# A two-helix minibinder against a NifU N-terminal domain

The target was a NifU N-terminal domain-containing protein from the Parcubacteria group, a member of a family of scaffolds for iron-sulfur cluster assembly. Its binding site ran across two cysteine-bearing loops, the adjoining strands and the faces of neighboring helices.

Target sequence: MQYSKKVLDHFTRPHNQGVIKNASGVGMVGNPVCGDLMKIYIKVKKDKEKGDIIDNIKFETLGCASAIATSSMVTDLAMGKTIEQALKITRDDVADALEGLPPIKMHCSNLADEALHEAIKDYKKNSQNKH

Starting binder, 72 residues: SGREARRRAIRRRIARLQRKNRKARAEHYRLVRLYRRTEDEGEQEEILARALEASDEMVDYKLQMLYLASQL

Predicted complex (target, then binder):
């Protein structure tokens, strides 16, 4: 399979890989059949003009090269965005930012947008329960 | 019943693919870590090629597992 330079860069030197211990929200997407797992941690900060903003974001993944690269890219795309803007990030946006993905990888390895959406959903649930 | 036997056979095939996938995944991450520690460009390129081969094996096993699971 041929991978773009962006995919290779984000695979070999991923951005934002890690955990956030006191995360505002955590999202997880997995498949118990194959054992793939993507986790995204967000830290949310309130901004007087913009509202809730993703102030920090980290990921962990158990997956292939494309899973690592797409997780790395989705975290770059989401950093500094409002929660509403981040919810609009799609797997096509991630693939475009990586300058393409092999077609097989689009269907089975580009799931980081779902993990981000789950992290945001978790944040909203946590915020409601506190107040 | 024949239906139950067929489903058990499918589950055994999935289990074998899961083991192969775990092995490929372990090799993939081993090679990623090795890539990050290697300074020589020629060696890095060879390690990257092997890591991508392991990654492609994982995708192949995953697709086979998902197809078999759909038959249950």
């Amino acid at each position: 399979m041929q991978y773009s330079k962006k995919v290779l860069d984000h695979f070999t030197r991923p951005h934002n890989q890690g955990v956030i211990k006191n995360a505002s929200g955590v999202g997880m997407v997995g498949n118990p059949v194959c054992g793939d797992l993507m986790k995204i941690y967000i830290k949310v900060k309130k901004d007087k003009e913009k509202g809730d903003i993703i102030d920090n974001i980290k990921f962990e993944t158990l997956g292939c090269a494309s899973a690592i690269a797409t997780s790395s890219m989705v975290t770059d795309l989401a950093m500094g965005k409002t929660i509403e803007q981040a919810l609009k990030i799609t797997r096509d946006d991630v693939a475009d930012a990586l300058e393409g993905l092999p077609p097989i990888k689009m269907h089975c390895s580009n799931l980081a947008d779902e993990a981000l959406h789950e992290a945001i959903k978790d944040y909203k649930k946590n915020s409601q329960n506190k107040h | 019943s024949g239906r139950e036997a067929r489903r058990r056979a499918i589950r055994r095939r999935i289990a074998r693919l899961q083991r192969k996938n775990r092995k490929a995944r372990a090799e993939h991450y081993r090679l990623v870590r090795l890539y990050r520690r290697t300074e020589d460009e020629g060696e890095q390129e060879e390690i990257l090629a092997r890591a991508l081969e392991a990654s492609d094996e994982m995708v192949d096993y995953k697709l086979q597992m998902l197809y078999l699971a759909s038959q249950l």

All structures were modeled, so every effect on binding is a prediction and not a measurement.

The binder laid two helices across the site. At one end they surrounded the target's Phe11 and Thr12, in the middle they crossed its Cys64 and approached Tyr3 and Lys105, and at the other end they met its Val33, Cys34 and Asp36. Each variant was made from the template, meaning the best design up to that point.

## The polar contacts and their neighbors

D56T changed the binder's Asp56 in helix 2, which hydrogen-bonded to target Tyr3 and formed a salt bridge with Lys105. It was predicted to impair binding severely. The variant could not be placed on the target with confidence, so its contacts were unknown. Threonine, uncharged and branched close to the backbone, probably could not reproduce the carboxylate's interactions.

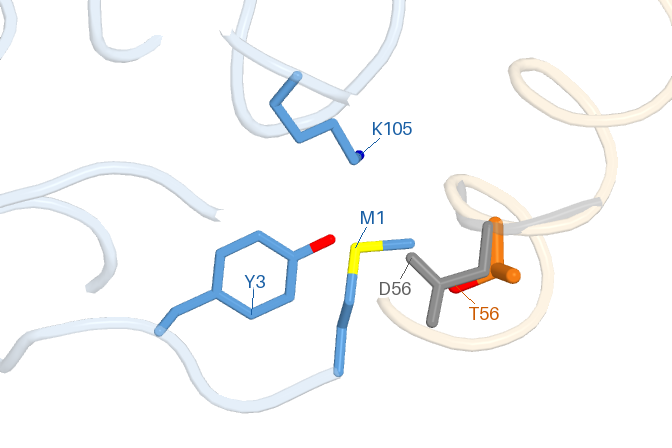
D56T laid onto the template's pose, with the old side chain in gray, the new one in orange, and target Met1, Tyr3 and Lys105 in blue. The close-ups each come from a single predicted structure, whose polar contacts are dashed; the text follows the consensus of the predictions, so the two can differ.

In helix 1, R36I replaced an arginine that hydrogen-bonded to the backbone of target Thr12. The change was computed to be unfavorable. Isoleucine only grazed Thr12, and a new salt bridge between binder Arg25 and target Asp36 did not compensate. This stretch of backbone seemed better served by a long hydrogen-bond donor.

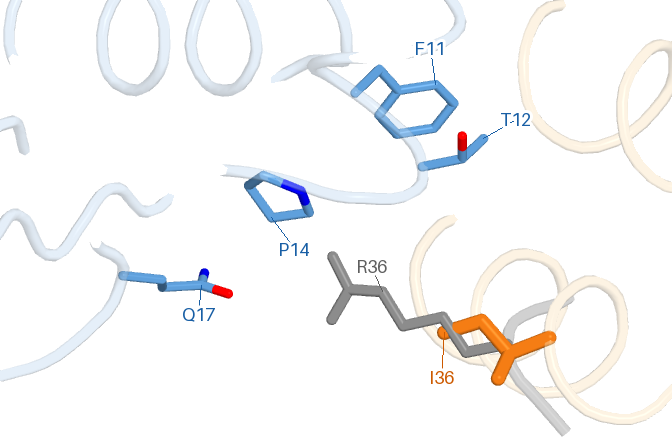
R36I beside target Phe11, Thr12, Pro14 and Gln17.

K62G removed a helix 2 lysine that lay against target Cys34, Asp36 and Cys108, pairing with the charge of Asp36 and hydrogen-bonding to the Cys108 backbone. This was predicted to impair binding. Glycine kept only a marginal contact with Cys34, and binder Gln18 and Tyr29 lost contacts too, suggesting that the lysine helped seat both helices.

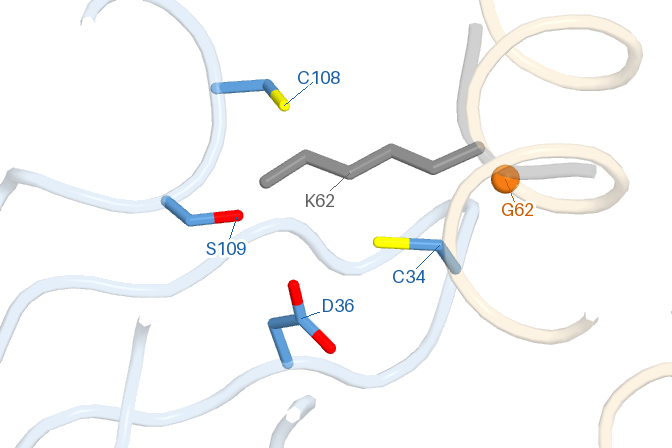
K62G with target Cys34, Asp36, Cys108 and Ser109.

R25L+L48R+A51P involved both helices. Binder Arg25 had bonded to the backbone of target Gly35 and rested on Leu62, while Leu48 touched target Phe11 and Ala51 just reached it. The combination was computed to be unfavorable, and no reliable pose emerged. A proline within helix 2 and a charge beside the aromatic ring were both plausible causes.

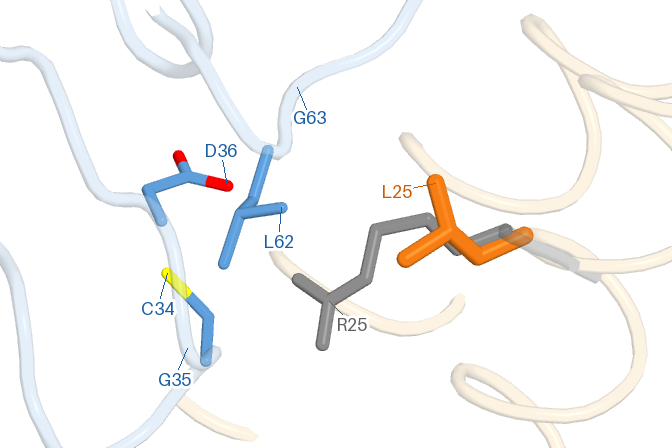
R25L near target Gly35, Asp36 and Leu62.

K62H put histidine in place of the lysine spanning target Cys34, Asp36 and Cys108. It was predicted to impair binding. The pose was too uncertain to read, but a shorter, mostly neutral ring would be unlikely to match lysine's reach or its pairing with Asp36.

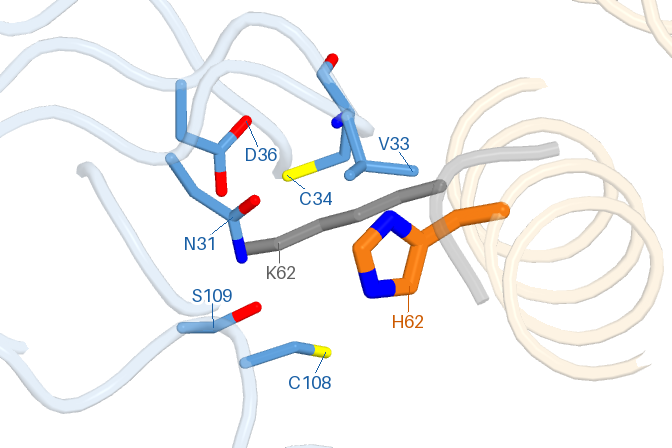
K62H among target Val33, Cys34, Asp36 and Cys108.

## Around target Phe11 and the cysteine loops

Of the binder residues changed in K23R+Y35F+E43R, only Tyr35 had a steady contact, against target Thr12. The variant was computed to be about neutral and was not carried forward. Phe35 still lay on Thr12, so the hydroxyl appeared dispensable. The salt bridge from binder Asp56 to target Lys105 disappeared without an evident net cost.

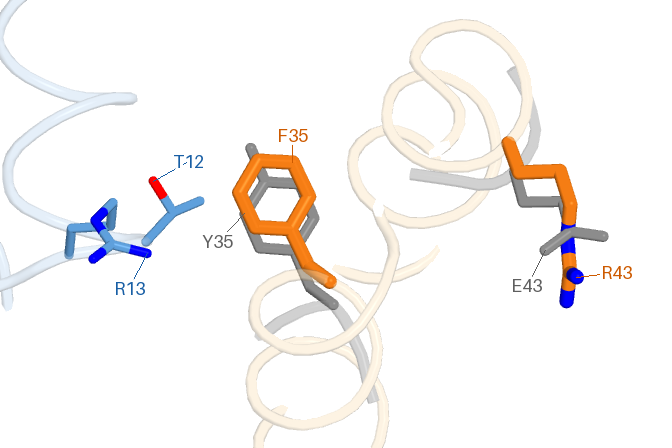
Y35F and E43R, shown with target Thr12 and Arg13.

R7K+K23R+V32L combined two conservative changes away from the interface with one at binder Val32, which touched target Phe11 from helix 1. This variant was predicted to improve binding and became the template, with all three changes retained. Leu32 reached both Phe11 and Thr12. Its wider nonpolar coverage was the likeliest explanation, although V32L was never tested alone.

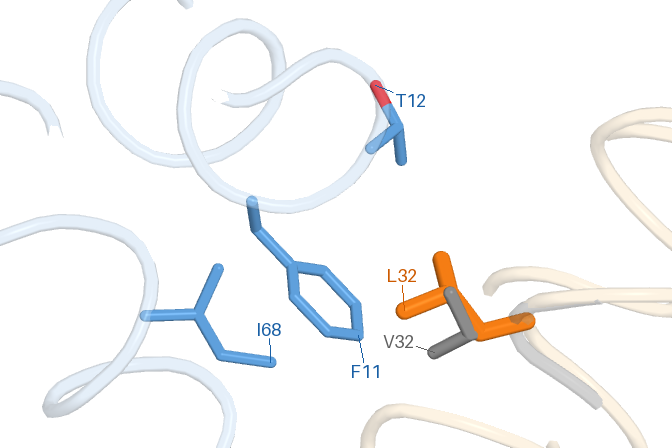
V32L with target Phe11, Thr12 and Ile68.

H28W+L32W+Q44Y introduced three large aromatics. Binder His28 had contacted target Phe11 and Cys64, Leu32 had covered Phe11 and Thr12, and Gln44 had no steady partner. The set was computed to be strongly unfavorable. Trp28 met Phe11, Ala65 and Ile68, and Trp32 met Phe11 and Pro14, while binder Arg25 and Tyr29 had their contacts altered. Two indoles a turn apart may have been too bulky for helix 1 to settle as before.

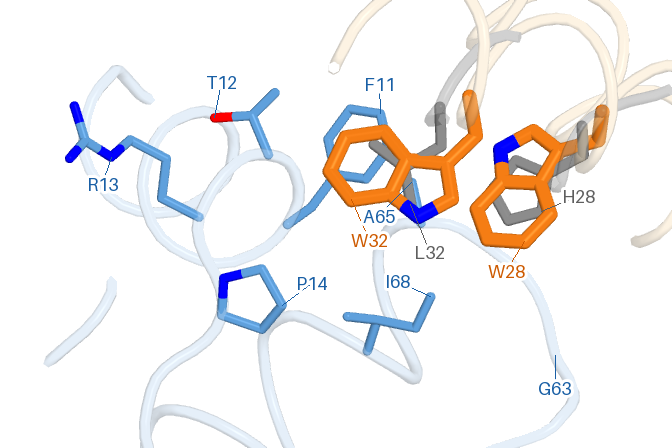
H28W and L32W around target Phe11, Pro14, Ala65 and Ile68.

At the other end, N21E+M65R+L66A changed three binder residues: Asn21, bonded to the backbone of target Cys34; Met65, lying on Val33 and Cys34; and Leu66, skimming Asn31 and Val33. Together they were predicted to impair binding. Glu21 sat near the like charge of target Asp36, Arg65 and Ala66 made no stable contact, and binder Gln18 and Ala69 let go of Val33. Repulsion and lost nonpolar cover probably both contributed.

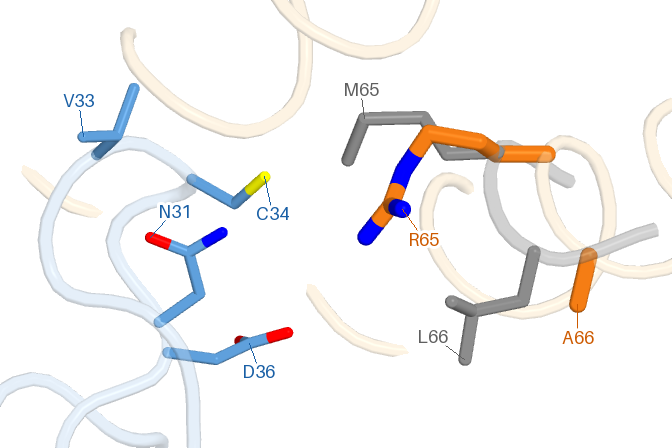
M65R and L66A by target Asn31, Val33, Cys34 and Asp36.

R16E+L32R+D56G replaced the binder's noncontacting Arg16, its Leu32 on target Phe11 and Thr12, and its Asp56 between target Tyr3 and Lys105. The result was computed to be highly unfavorable, with no trustworthy pose. Given D56T, losing the aspartate may have been enough, though the other changes could have added to the damage.

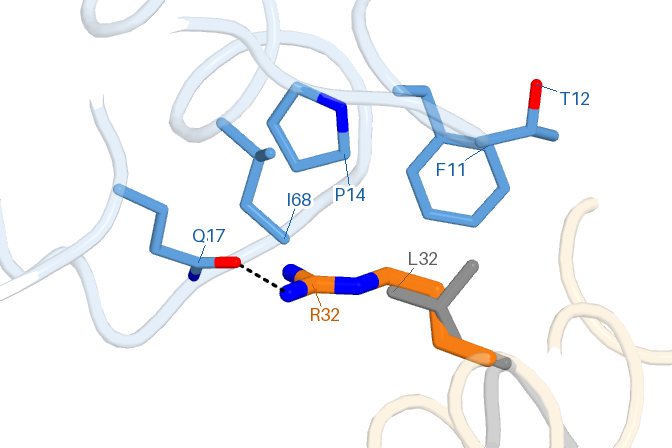
L32R with target Phe11, Thr12, Pro14 and Ile68.

H28M exchanged only the helix 1 histidine that lay against target Phe11 and Cys64. It was computed to be favorable, and this variant became the template. Met28 kept the same two partners, while binder Arg25 lost its bond to the backbone of target Gly35, so the contacts alone did not explain the gain. A flexible, nonpolar thioether may simply have fitted between the ring and the cysteine better than a polar imidazole.

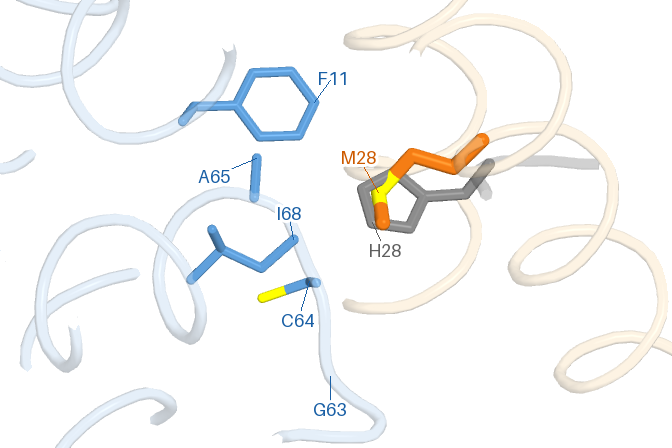
H28M with target Phe11, Cys64, Ala65 and Ile68.

M28H+L32A+E45R restored histidine where binder Met28 touched target Phe11 and Cys64, shortened Leu32 over Phe11 and Thr12, and reversed the charge of the noncontacting Glu45. It was predicted to impair binding greatly. His28 retained both partners, but Ala32 reached only Phe11. Undoing H28M presumably explained part of the loss, and thinner packing at position 32 may have deepened it.

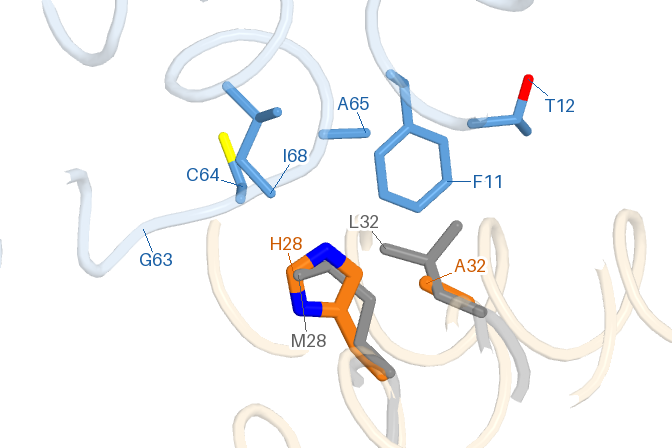
M28H and L32A near target Phe11, Thr12 and Cys64.

L32F+L52E+K62R spanned the site. Binder Leu32 had covered target Phe11 and Thr12, Leu52 had nestled among Tyr3, Leu8 and Phe11, and Lys62 had engaged Cys34, Asp36 and Cys108. The variant was computed to be strongly unfavorable, and the binder shifted on the target. Phe32 kept both contacts, Glu52 left Leu8 and Phe11 and paired with target Lys105, and Arg62 held only Asp36. A carboxylate in a hydrophobic patch was a likely culprit, though it could not be separated from the other changes.

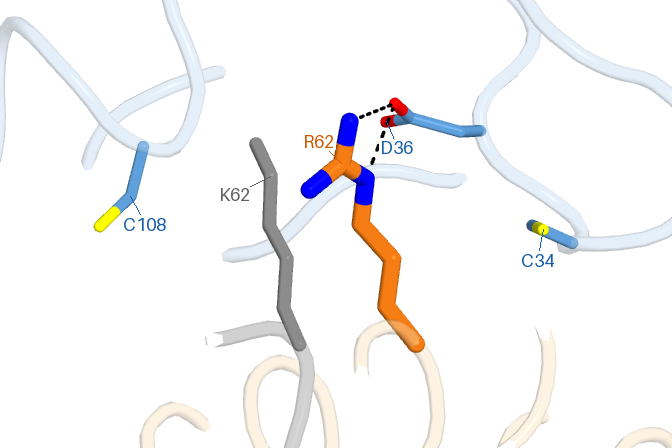
K62R with target Cys34, Asp36 and Cys108.

## The edge by target Thr61 and Ile68

M28F+Y29Q+L32R altered three neighbors on helix 1. Binder Tyr29 had bonded to the backbone of target Thr61 and leaned on Ile68, while Met28 and Leu32 shared Phe11 and touched Cys64 and Thr12, respectively. The changes were predicted to impair binding. Phe28 added contacts with Ala65 and Ile68, Gln29 scarcely reached the target, and Arg32 lay on Phe11 and Ile68 while bonding to the Phe11 backbone. Binder Ala51 lost its contact with Phe11, hinting that the larger residues disturbed the fit around that ring.

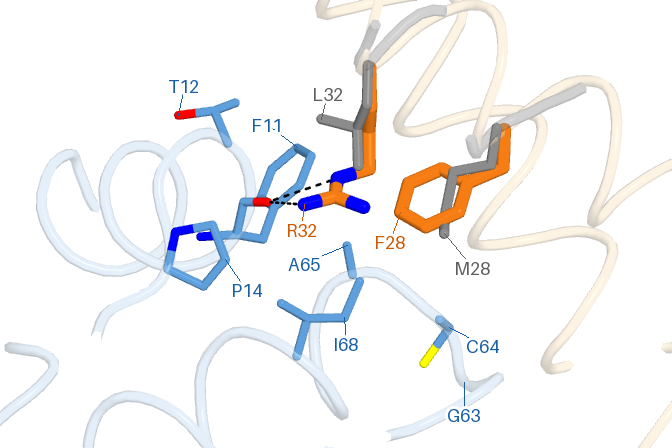
M28F and L32R with target Phe11, Cys64, Ala65 and Ile68.

Y29M changed that tyrosine alone, with its links to target Thr61 and Ile68. It was predicted to leave binding about the same, and the template stood. Met29 made no lasting contact, but binder Arg25 gained bonds to the backbone of target Thr61 and Leu62, and binder Leu48 reached target Leu8. Either the tyrosine contributed little or these new contacts made up for it.

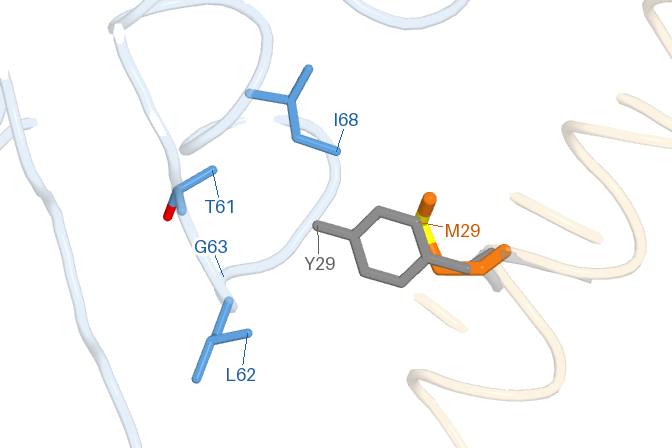
Y29M beside target Thr61, Leu62, Gly63 and Ile68.

N21M+Y29G+A51W replaced the binder's Asn21, bonded to the target's Cys34 backbone, its Tyr29 at Thr61 and Ile68, and its Ala51 against Phe11. This was computed to be very unfavorable. Met21 only brushed Cys34, and Gly29 had no steady partner. Trp51 covered Phe11 and Thr12 while binder Leu32 lost both, so the indole seemed to displace existing packing. The lost hydrogen bond at position 21 and a helix-loosening glycine may also have mattered.

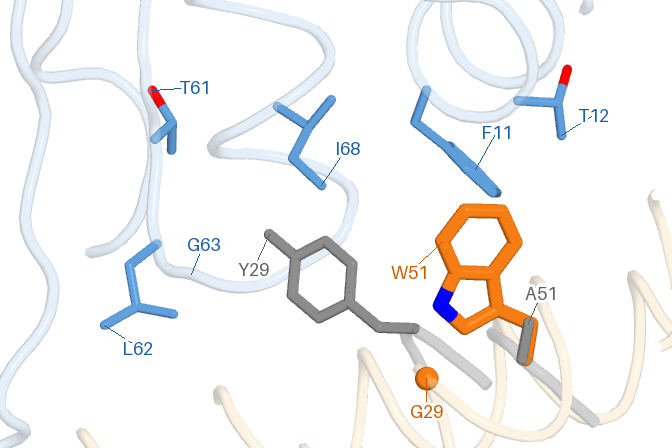
Y29G and A51W with target Phe11, Thr12, Thr61 and Ile68.

## The flank by target Ile104, Lys105 and Tyr3

L63F enlarged a helix 2 leucine that rested on target Ile104. The change was computed to be roughly neutral and was not kept. Phe63 touched target His107 as well as Ile104. There appeared to be room for a ring here, but the extra contact brought no clear predicted benefit.

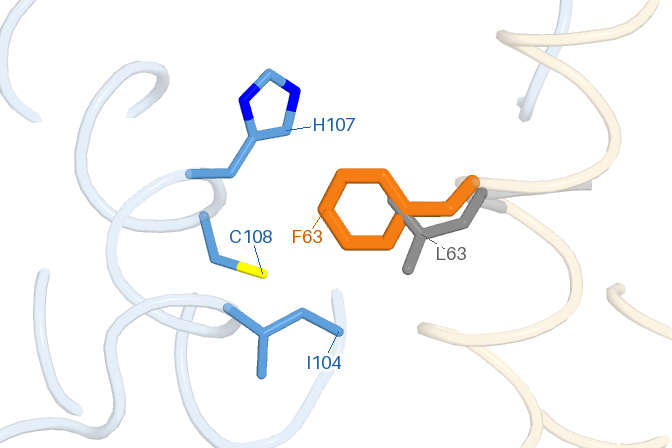
L63F with target Ile104, His107 and Cys108.

In Q18I+R25L+S55E, binder Gln18 and Ser55 had bonded to the backbone of target Val33 and Ala65, respectively, and Arg25 had lain on Leu62. The variant was predicted to impair binding severely. Ile18 hardly met Val33, and Leu25 touched Leu62 and Gly63. Glu55 kept the Ala65 bond and engaged target Tyr3, Cys64 and Lys105, but binder Asp56 lost its own bond to Tyr3. The adjacent carboxylates may have competed for partners, compounding the loss at Val33.

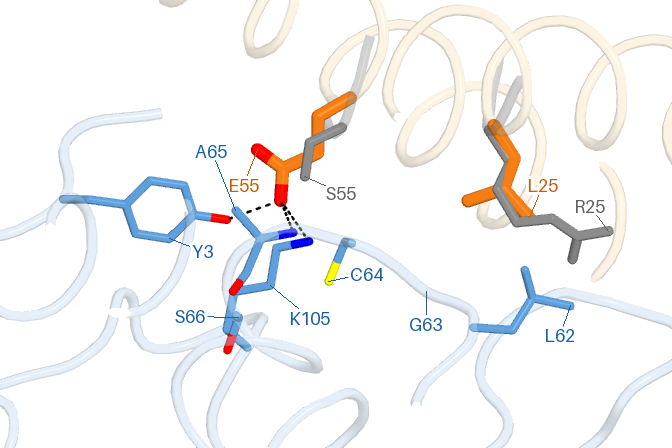
S55E and R25L with target Tyr3, Leu62, Ala65 and Lys105.

L32Q+L48Y+D56G changed two binder leucines on target Phe11, the first also on Thr12, and the aspartate that held target Tyr3 and Lys105. It was computed to be strongly unfavorable. Gln32 touched Phe11 and bonded to its backbone, and Tyr48 reached Leu8 and Phe11, both of which binder Leu52 lost. Gly56 made no stable contact. The missing aspartate was again a likely cause, perhaps alongside crowding by the tyrosine.

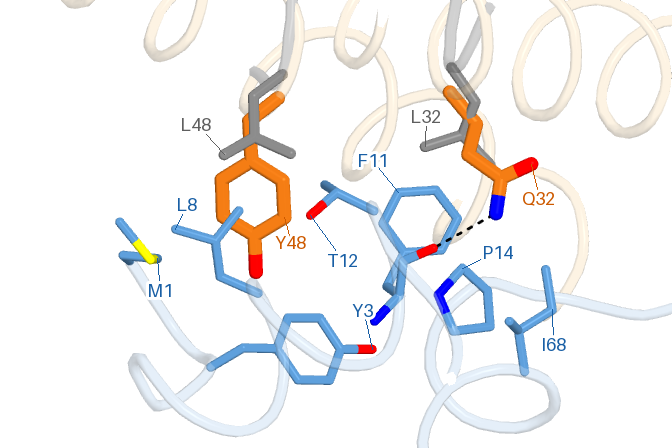
L48Y and L32Q with target Tyr3, Leu8, Phe11 and Thr12.

## The whole interface

The best design was the starting binder with R7K+K23R+H28M+V32L. These changes together were predicted to improve binding greatly, and the interface was modeled with confidence.

Final sequence: SGREARKRAIRRRIARLQRKNRRARAEMYRLLRLYRRTEDEGEQEEILARALEASDEMVDYKLQMLYLASQL

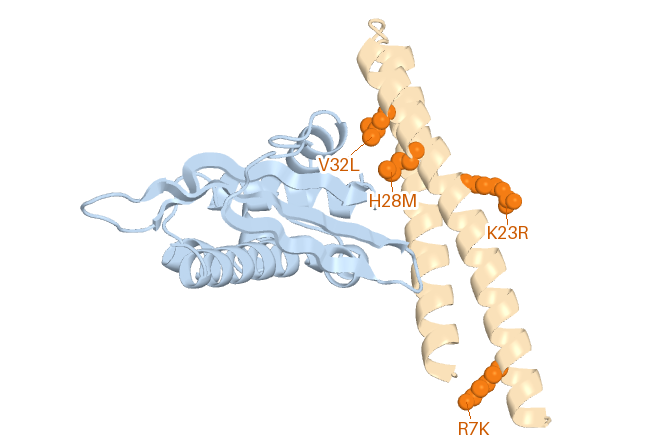
The final complex, with the target in pale blue, the binder in pale orange, and side chains that differ from the start as orange spheres.

The predictions favored medium-sized nonpolar side chains around target Phe11: methionine at binder position 28, leucines at 32, 48 and 52, and a small residue at 51. Only Met28 was established by a single change, and the rest were inferred from combinations. Variants that put tryptophan, proline or a charge into this cluster were all computed to be unfavorable.

Among the binder's polar residues, the predictions favored Asp56 facing target Tyr3 and Lys105, Lys62 reaching target Asp36 and the Cys108 backbone, and Arg36 at the Thr12 backbone. Less directly, they supported keeping binder Gln18, Asn21 and Met65 against target Val33 and Cys34, and avoiding an acid at binder position 21 or 55. Positions 29, 35 and 63 each tolerated a nonpolar replacement of similar or somewhat greater size. Overall, the models favored a closer nonpolar fit around Phe11 with the polar anchors intact, and disfavored new contacts made at the expense of a well-placed neighbor.